# Shaping a minibinder against phosphoglycerate mutase

A phenylalanine sits on a loop of bacterial phosphoglycerate mutase, the target of this 67-residue minibinder. Every structure and outcome here comes from a structural model: plausible, but untested by experiment.

Target sequence: MLDQPWVGSIRRVVSSGERKAIETAEILARHLRLAVEVRDRMHENDRSATGFLPPPEFEAVADQFFANPDSSIRGWERAIDAQHRIVSEVEGVLGANGADDIAFVGHGGVGTLLLLSLSGREISREADQPAGGGNYFAYDIGARRVVHGWRPIDGPAQRVDDQFS

Starting binder: MKIIFINKDNFAETWRLKLSPKVQEELKRLLEEEGVDFEVKGDYIIIDAEGVDFAIEIEGDDLRIRR

Here is the predicted structure of the unmutated complex.
């Protein structure tokens, strides 16, 4: 993460209130000598209604969640509601921001929903991040354009063309 | 000016569950017994589900493990 070319330009670090996000945000913020700003509504989608589902069952419900974004699949928070929530939090941060580059530290589900909104694309699972660990995407506010979709935070710094660039 | 959005977890790994106090206490004991990492944040338990292969089903005040 800290070797990525975008790190040096970051002037704000904004995180969800969940421990895994805070721990990641603190690594970046400590390196840059910045405070971590917390937004509790940046949390992952709410799945309370099912309890915990192991991977095969999770995958089936997750497919339905993305395929039917205006329906509550097995009582889960709707994908469209989770999308509106993460977009509203990010827009709130941007509304007071000048020209600063901002690192948001969040979660995979809401992150994919945000990426889709910023891309002007309908909610679908095609934008889900690759398996195997932490990822990031980049969006240019002035150009109103996704610079690139998901990349590994420990991956190469090279520009990669993808469906969002 | 740009946004960088980062996450360490994928869609499957972090589970946020809002629970009654009775169910929350029972679930904490279960997660500790199974060695599953978790965080308590108000009415929520946030489960780190990496490597967990069993279900924790919740109906009202009842917990059930399904392996």
């Amino acid at each position: 993460m800290l070797d990525q070319p975008w790190v040096g330009s970051i002037r704000r670090v904004v995180s969800s209130g969940e421990r895994k996000a805070i721990e990641t945000a603190e690594i970046l913020a400590r390196h840059l000598r910045l405070a971590v700003e917390v937004r509790d509504r940046m949390h992952e989608n709410d799945r309370s209604a099912t309890g915990f589902l192991p991977p095969p069952e999770f995958e089936a419900v997750a497919d339905q969640f993305f395929a039917n974004p205006d329906s509550s699949i097995r009582g889960w928070e709707r994908a469209i509601d989770a999308q509106h929530r993460i977009v509203s939090e990010v827009e709130g941060v941007l509304g007071a921001n000048g020209a600063d580059d901002i690192a948001f530290v969040g979660h995979g589900g809401v992150g994919t929903l945000l990426l889709l909104s910023l891309s002007g694309r309908e909610i679908s699972r095609e934008a889900d991040q690759p398996a195997g660990g932490g990822n990031y995407f980049a969006y240019d506010i002035g150009a109103r354009r996704v610079v690139h979709g998901w990349r590994p935070i420990d991956g190469p710094a090279q520009r990669v063309d993808d469906q969002f660039s | 000016m740009k946004i960088i959005f980062i996450n360490k977890d994928n869609f499957a790994e972090t589970w946020r569950l809002k629970l009654s106090p009775k169910v929350q206490e029972e679930l904490k004991r279960l997660l500790e017994e199974e060695g599953v990492d978790f965080e308590v944040k108000g009415d929520y338990i946030i489960i780190d589900a990496e490597g967990v292969d069993f279900a924790i089903e919740i109906e009202g005040d009842d917990l059930r493990i399904r392996r």

Each round makes swaps in the template, the best binder so far.

## Round 1

Binder N7 hydrogen-bonds to target Q129, W15 lies against target residues including F52, F58 and W76, and F54 grazes target F52. What do N7K, W15L and F54V do?

Prediction: The modelled interaction gets weaker. K7 keeps the hydrogen bond, but L15 touches only target F52. Losing tryptophan's broad face may be the cost, though the swaps are not separated.

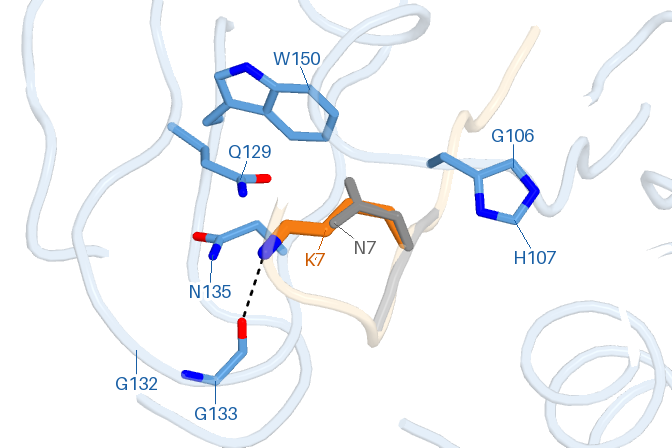
N7K near target H107 and Q129, with the old side chain gray, the new one orange and target residues blue. The close-ups each come from a single predicted structure, whose polar contacts are dashed; the description keeps to bonds found in a majority of the models.

## Round 2

Binder I3 touches target L94 and F104, F11 nestles among target F58, F65 and W76, and V52 meets target F52. How do I3L, F11P and V52I fare?

Prediction: The modelled interaction gets much stronger, making this the template. L3 and I52 keep the same partners. P11 sheds the aromatic packing but retains a backbone hydrogen bond to target R47. Proline may stiffen the loop, and binder D9 no longer crowds the like-charged target E44, but no single swap can be credited.

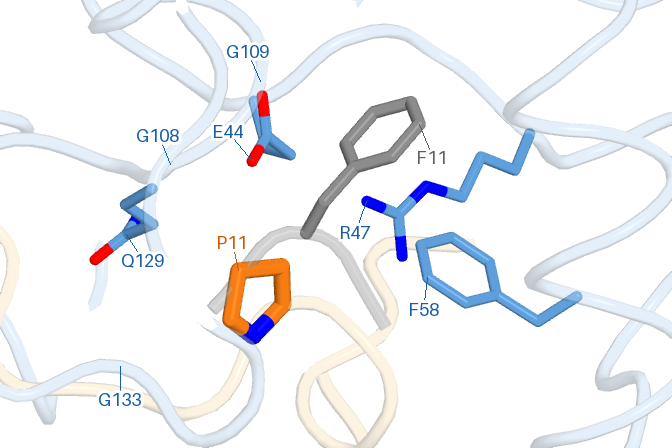
F11P near target R47, F58 and G108.

## Round 3

Binder F5, on the first strand, contacts target F104, G106, G111, L114, F137 and W150. F38 brushes target R19, and I46 touches target E18. What follows from F5L, F38L and I46L?

Prediction: A much weaker modelled interaction. L5 loses target G106, G111 and L114, and neither other leucine makes steady contact. An underfilled pocket at position 5 is one plausible cause.

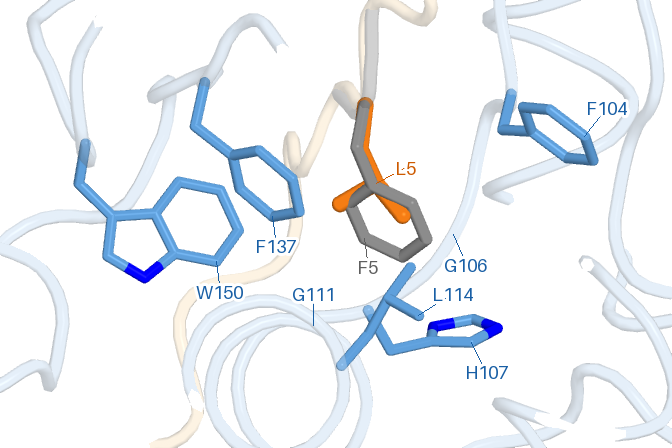
F5L among target F104, L114, F137 and W150.

## Round 4

Binder L3 rests against target L94 and F104, while I47, on the fourth strand, has no steady partner. What about L3I with I47F?

Prediction: The modelled interaction strengthens, and this becomes the template. The restored I3 misses target L94 here, while F47 reaches the target's loop phenylalanine, F52. That new aromatic contact is the likelier source of the gain.

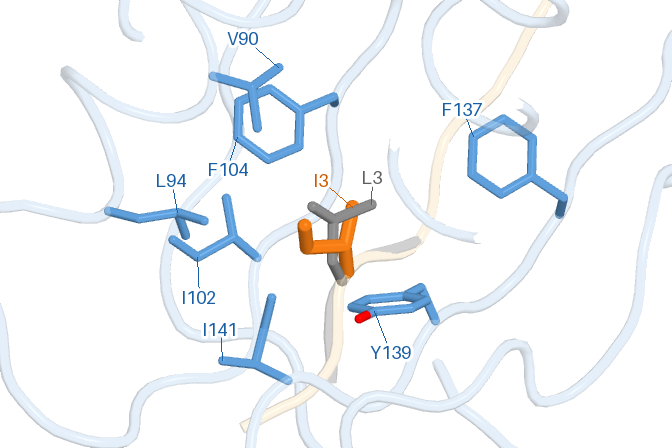
L3I near target L94, F104 and Y139.

## Round 5

Binder I46 touches target E18, and loop residue D53 skims target P54. Where do I46L and D53S lead?

Prediction: The modelled interaction is far weaker, with no reliable placement of the binder. Such sparse contacts do not explain it, though I46L also features in round 3.

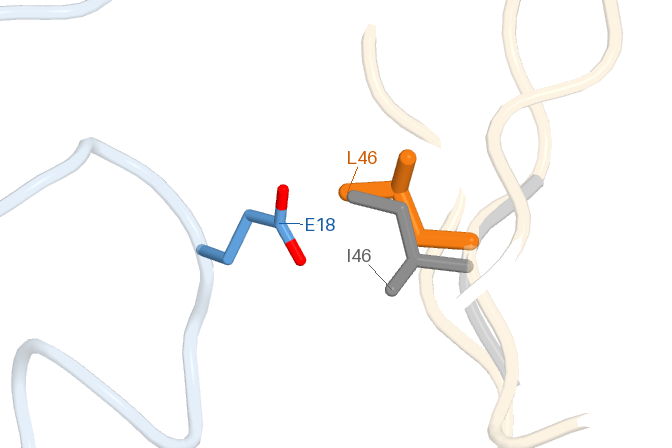
I46L beside target E18, overlaid on the template's pose.

## Round 6

Binder F54 lightly touches target F52 and P54, and E57 grazes target T50 and R74. What happens with F54H and E57Q?

Prediction: The modelled interaction weakens sharply, and the binder's position becomes uncertain. These residues may matter more to its own shape than to the interface.

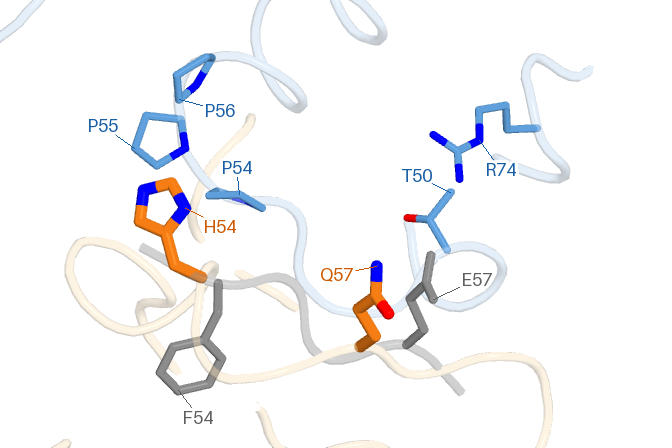
E57Q and F54H near target T50, P54 and R74, overlaid on the template's pose.

## Round 7

Binder N7 ends the first strand, hydrogen-bonding to target Q129 and the backbones of target G108 and N135. What does N7S alone do?

Prediction: It strengthens the modelled interaction and joins the template. Serine gives up target Q129, keeps the other bonds and adds backbone pairing with target G134. A smaller polar side chain probably lets the strand settle closer.

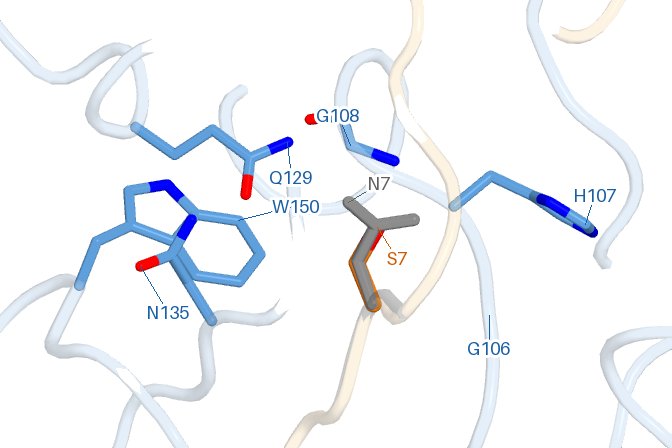
N7S near target H107, G108 and N135.

## Round 8

Binder I56, on the fifth strand, meets target F52 through both backbone and side chain. How does I56V compare?

Prediction: The modelled interaction gets weaker. Both contacts survive, so valine, one carbon smaller, may simply cover the ring less well.

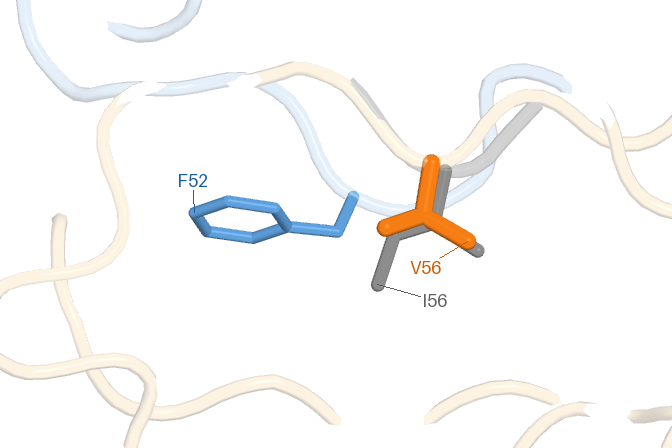
I56V beside target F52.

## Round 9

Binder A12 touches target F58 from a loop, and D48 forms a salt bridge with target K20. What comes of A12P and D48Y?

Prediction: The modelled interaction becomes much weaker. P12 loses target F58, while neutral Y48 trades the salt bridge for a hydrogen bond to the backbone of target K20. Either loss could be responsible.

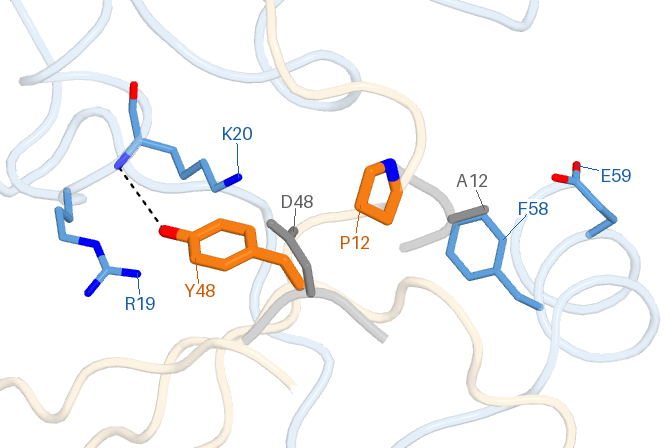
D48Y and A12P near target K20 and F58.

## Round 10

Binder K2 uses its backbone to bond with target D101 and I102. What is the effect of K2R?

Prediction: The modelled interaction is essentially unchanged, so K2 stays. Arginine adds a salt bridge to target D101 and a hydrogen bond to target S9, perhaps too exposed to water to pay off.

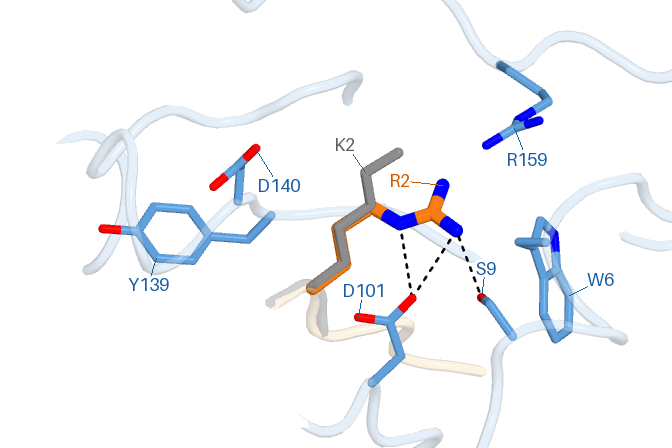
K2R near target S9, D101 and D140.

## Round 11

Binder D37, in a loop, only brushes target R19. Does D37Q matter?

Prediction: The modelled interaction holds level, and D37 remains. Glutamine finds no steady partner, suggesting that the charge contributes little.

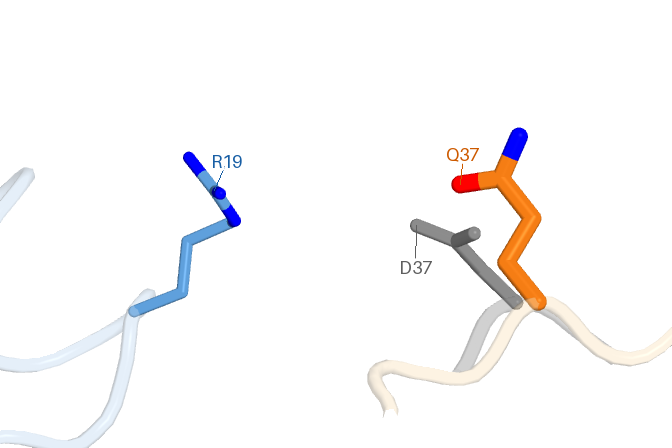
D37Q near target R19.

## Round 12

Binder I6 touches target W6, V105 and I153, and pairs its backbone with target F104 and G106. What does I6V change?

Prediction: The modelled interaction stays about the same, and I6 is retained. Valine loses target W6 and V105 but keeps I153 and the pairing, which apparently suffice.

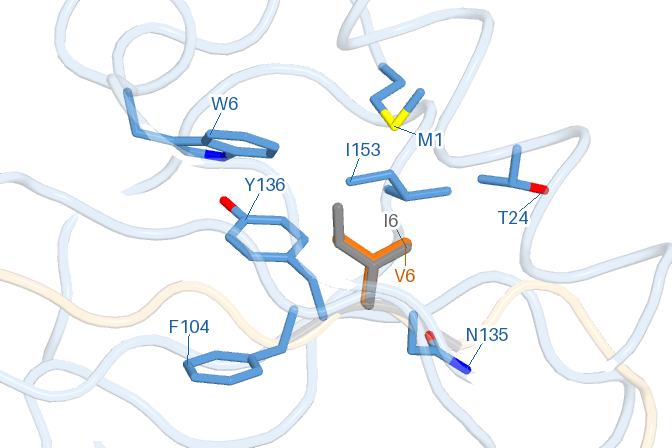
I6V near target W6, F104 and I153.

## Round 13

Binder F5 fills its hydrophobic pocket, L17 touches target G51, and R66 forms a salt bridge with target E57. How do F5M, L17F and R66Q play out?

Prediction: The modelled interaction is far weaker, with no trustworthy arrangement. Removing the ring, adding bulk at 17 or cancelling the charge could each contribute.

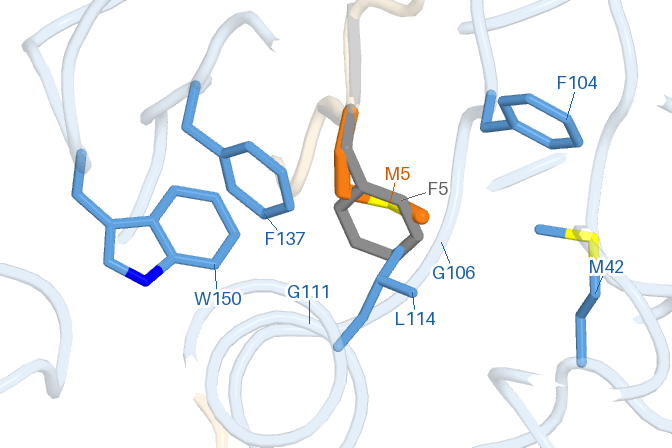
F5M among target F104, L114, F137 and W150.

## Round 14

Binder S7 bonds to target G108, F54 grazes target F52, and R66 pairs with target E57. What do S7R, F54I and R66M bring?

Prediction: A large weakening of the modelled interaction, with no dependable pose. Arginine may crowd the space serine fits, but the other swaps cloud that reading.

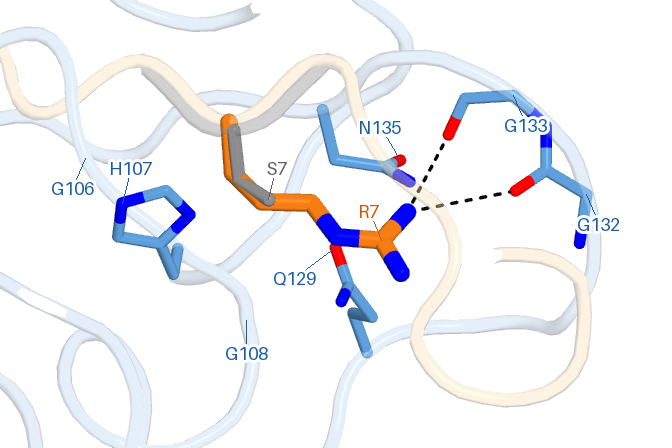
S7R near target H107, G108 and Q129.

## Round 15

Binder F5, L17 and R66 again start against target F104, G51 and E57, respectively. What about F5M, L17R and R66N?

Prediction: Again the modelled interaction is much weaker and the placement uncertain. Like round 13, this removes both the ring and the salt bridge, leaving their roles entangled.

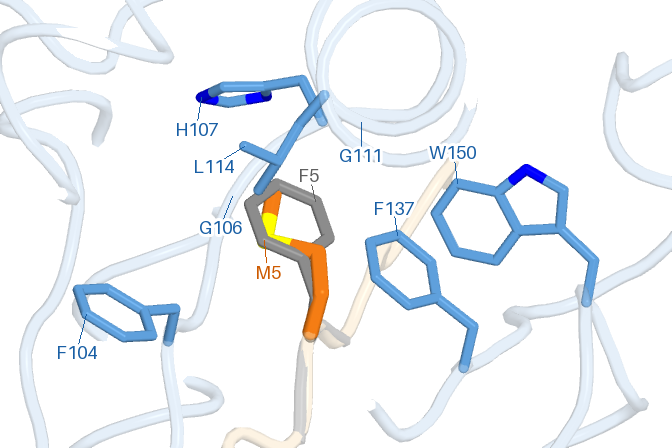
F5M near target F104, G111 and F137.

## Round 16

Binder G51 has no steady partner, and its loop neighbor I52 touches target F52. What results from G51D and I52V?

Prediction: The modelled interaction weakens. D51 gains nothing, and V52 still meets target F52. The loop may prefer glycine's flexibility, or valine may cover less of the ring.

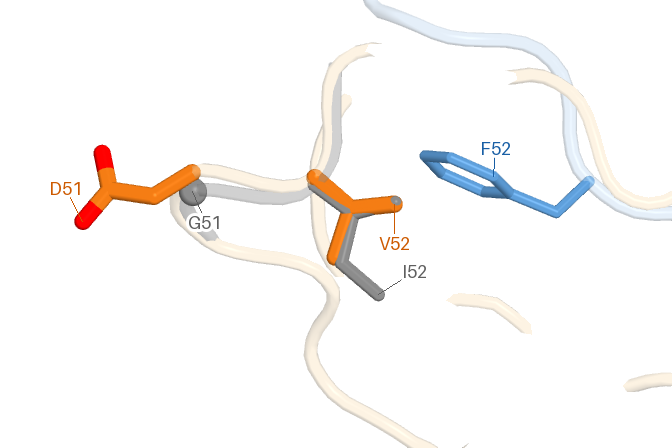
I52V and G51D beside target F52.

## Round 17

Binder M1 touches target A99, D100 and I141. How does M1V do?

Prediction: There is no appreciable shift in the modelled interaction, so M1 stays. Valine loses target D100 but keeps the backbone bond to target I141, which may matter more.

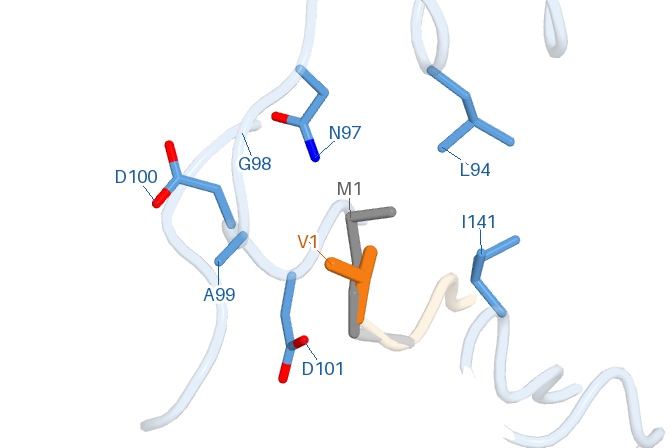
M1V near target A99, D100 and I141.

## Round 18

Binder I6 lies against target W6, V105 and I153, while F54 skims target F52 and P54. What do I6H and F54V do?

Prediction: The modelled interaction gets weaker. H6 loses target W6 and V105 but bonds to the backbone of target N135, and binder K8 loses its salt bridge to target D154. Valine sheds the same packing harmlessly, so histidine's polarity or F54V, which still only skims the target, may be the cause.

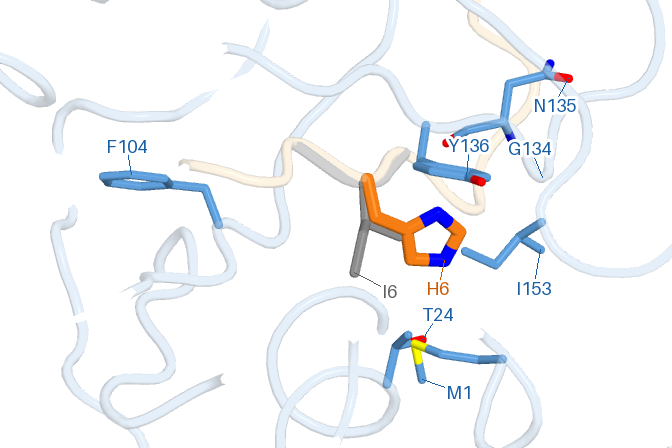
I6H near target G134, N135 and I153.

## What this target wants

The best design comes from round 7. It carries N7S, F11P, I47F and V52I, and its modelled interaction is far stronger than the starting binder's.

Final binder: MKIIFISKDNPAETWRLKLSPKVQEELKRLLEEEGVDFEVKGDYIIFDAEGIDFAIEIEGDDLRIRR

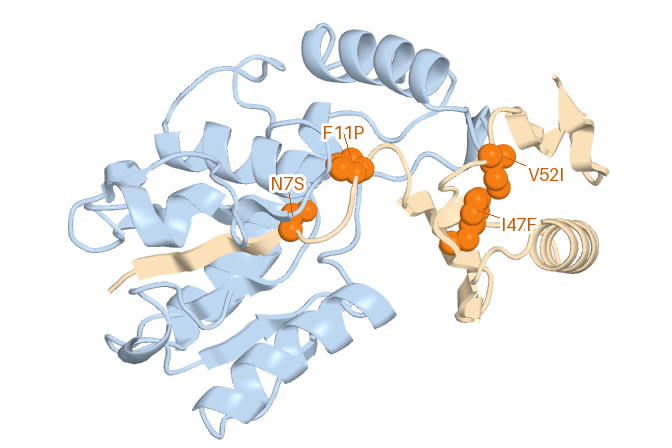
The final complex, with the target pale blue, the binder pale orange and side chains that differ from the start as orange spheres.

The predictions favor a first binder strand that pairs its backbone with target I102 to G106 and G134 to I141. It suits hydrophobic side chains at 3, 4 and 6, phenylalanine at 5, and a small polar serine at 7. Lengthening position 2 or trimming 1 or 6 makes little difference.

Around target F52, they favor generous hydrophobic cover from binder W15, F47, I52 and I56, with P11 in the loop near target R47. Binder D48 and R66 supply charges opposite target K20 and E57.

The clearest swap to avoid is shrinking binder I56. Replacing F5, W15, I46, F54 or either of those charged residues, or putting a long basic side chain at 7, also accompanies weaker predicted binding, though always alongside other swaps.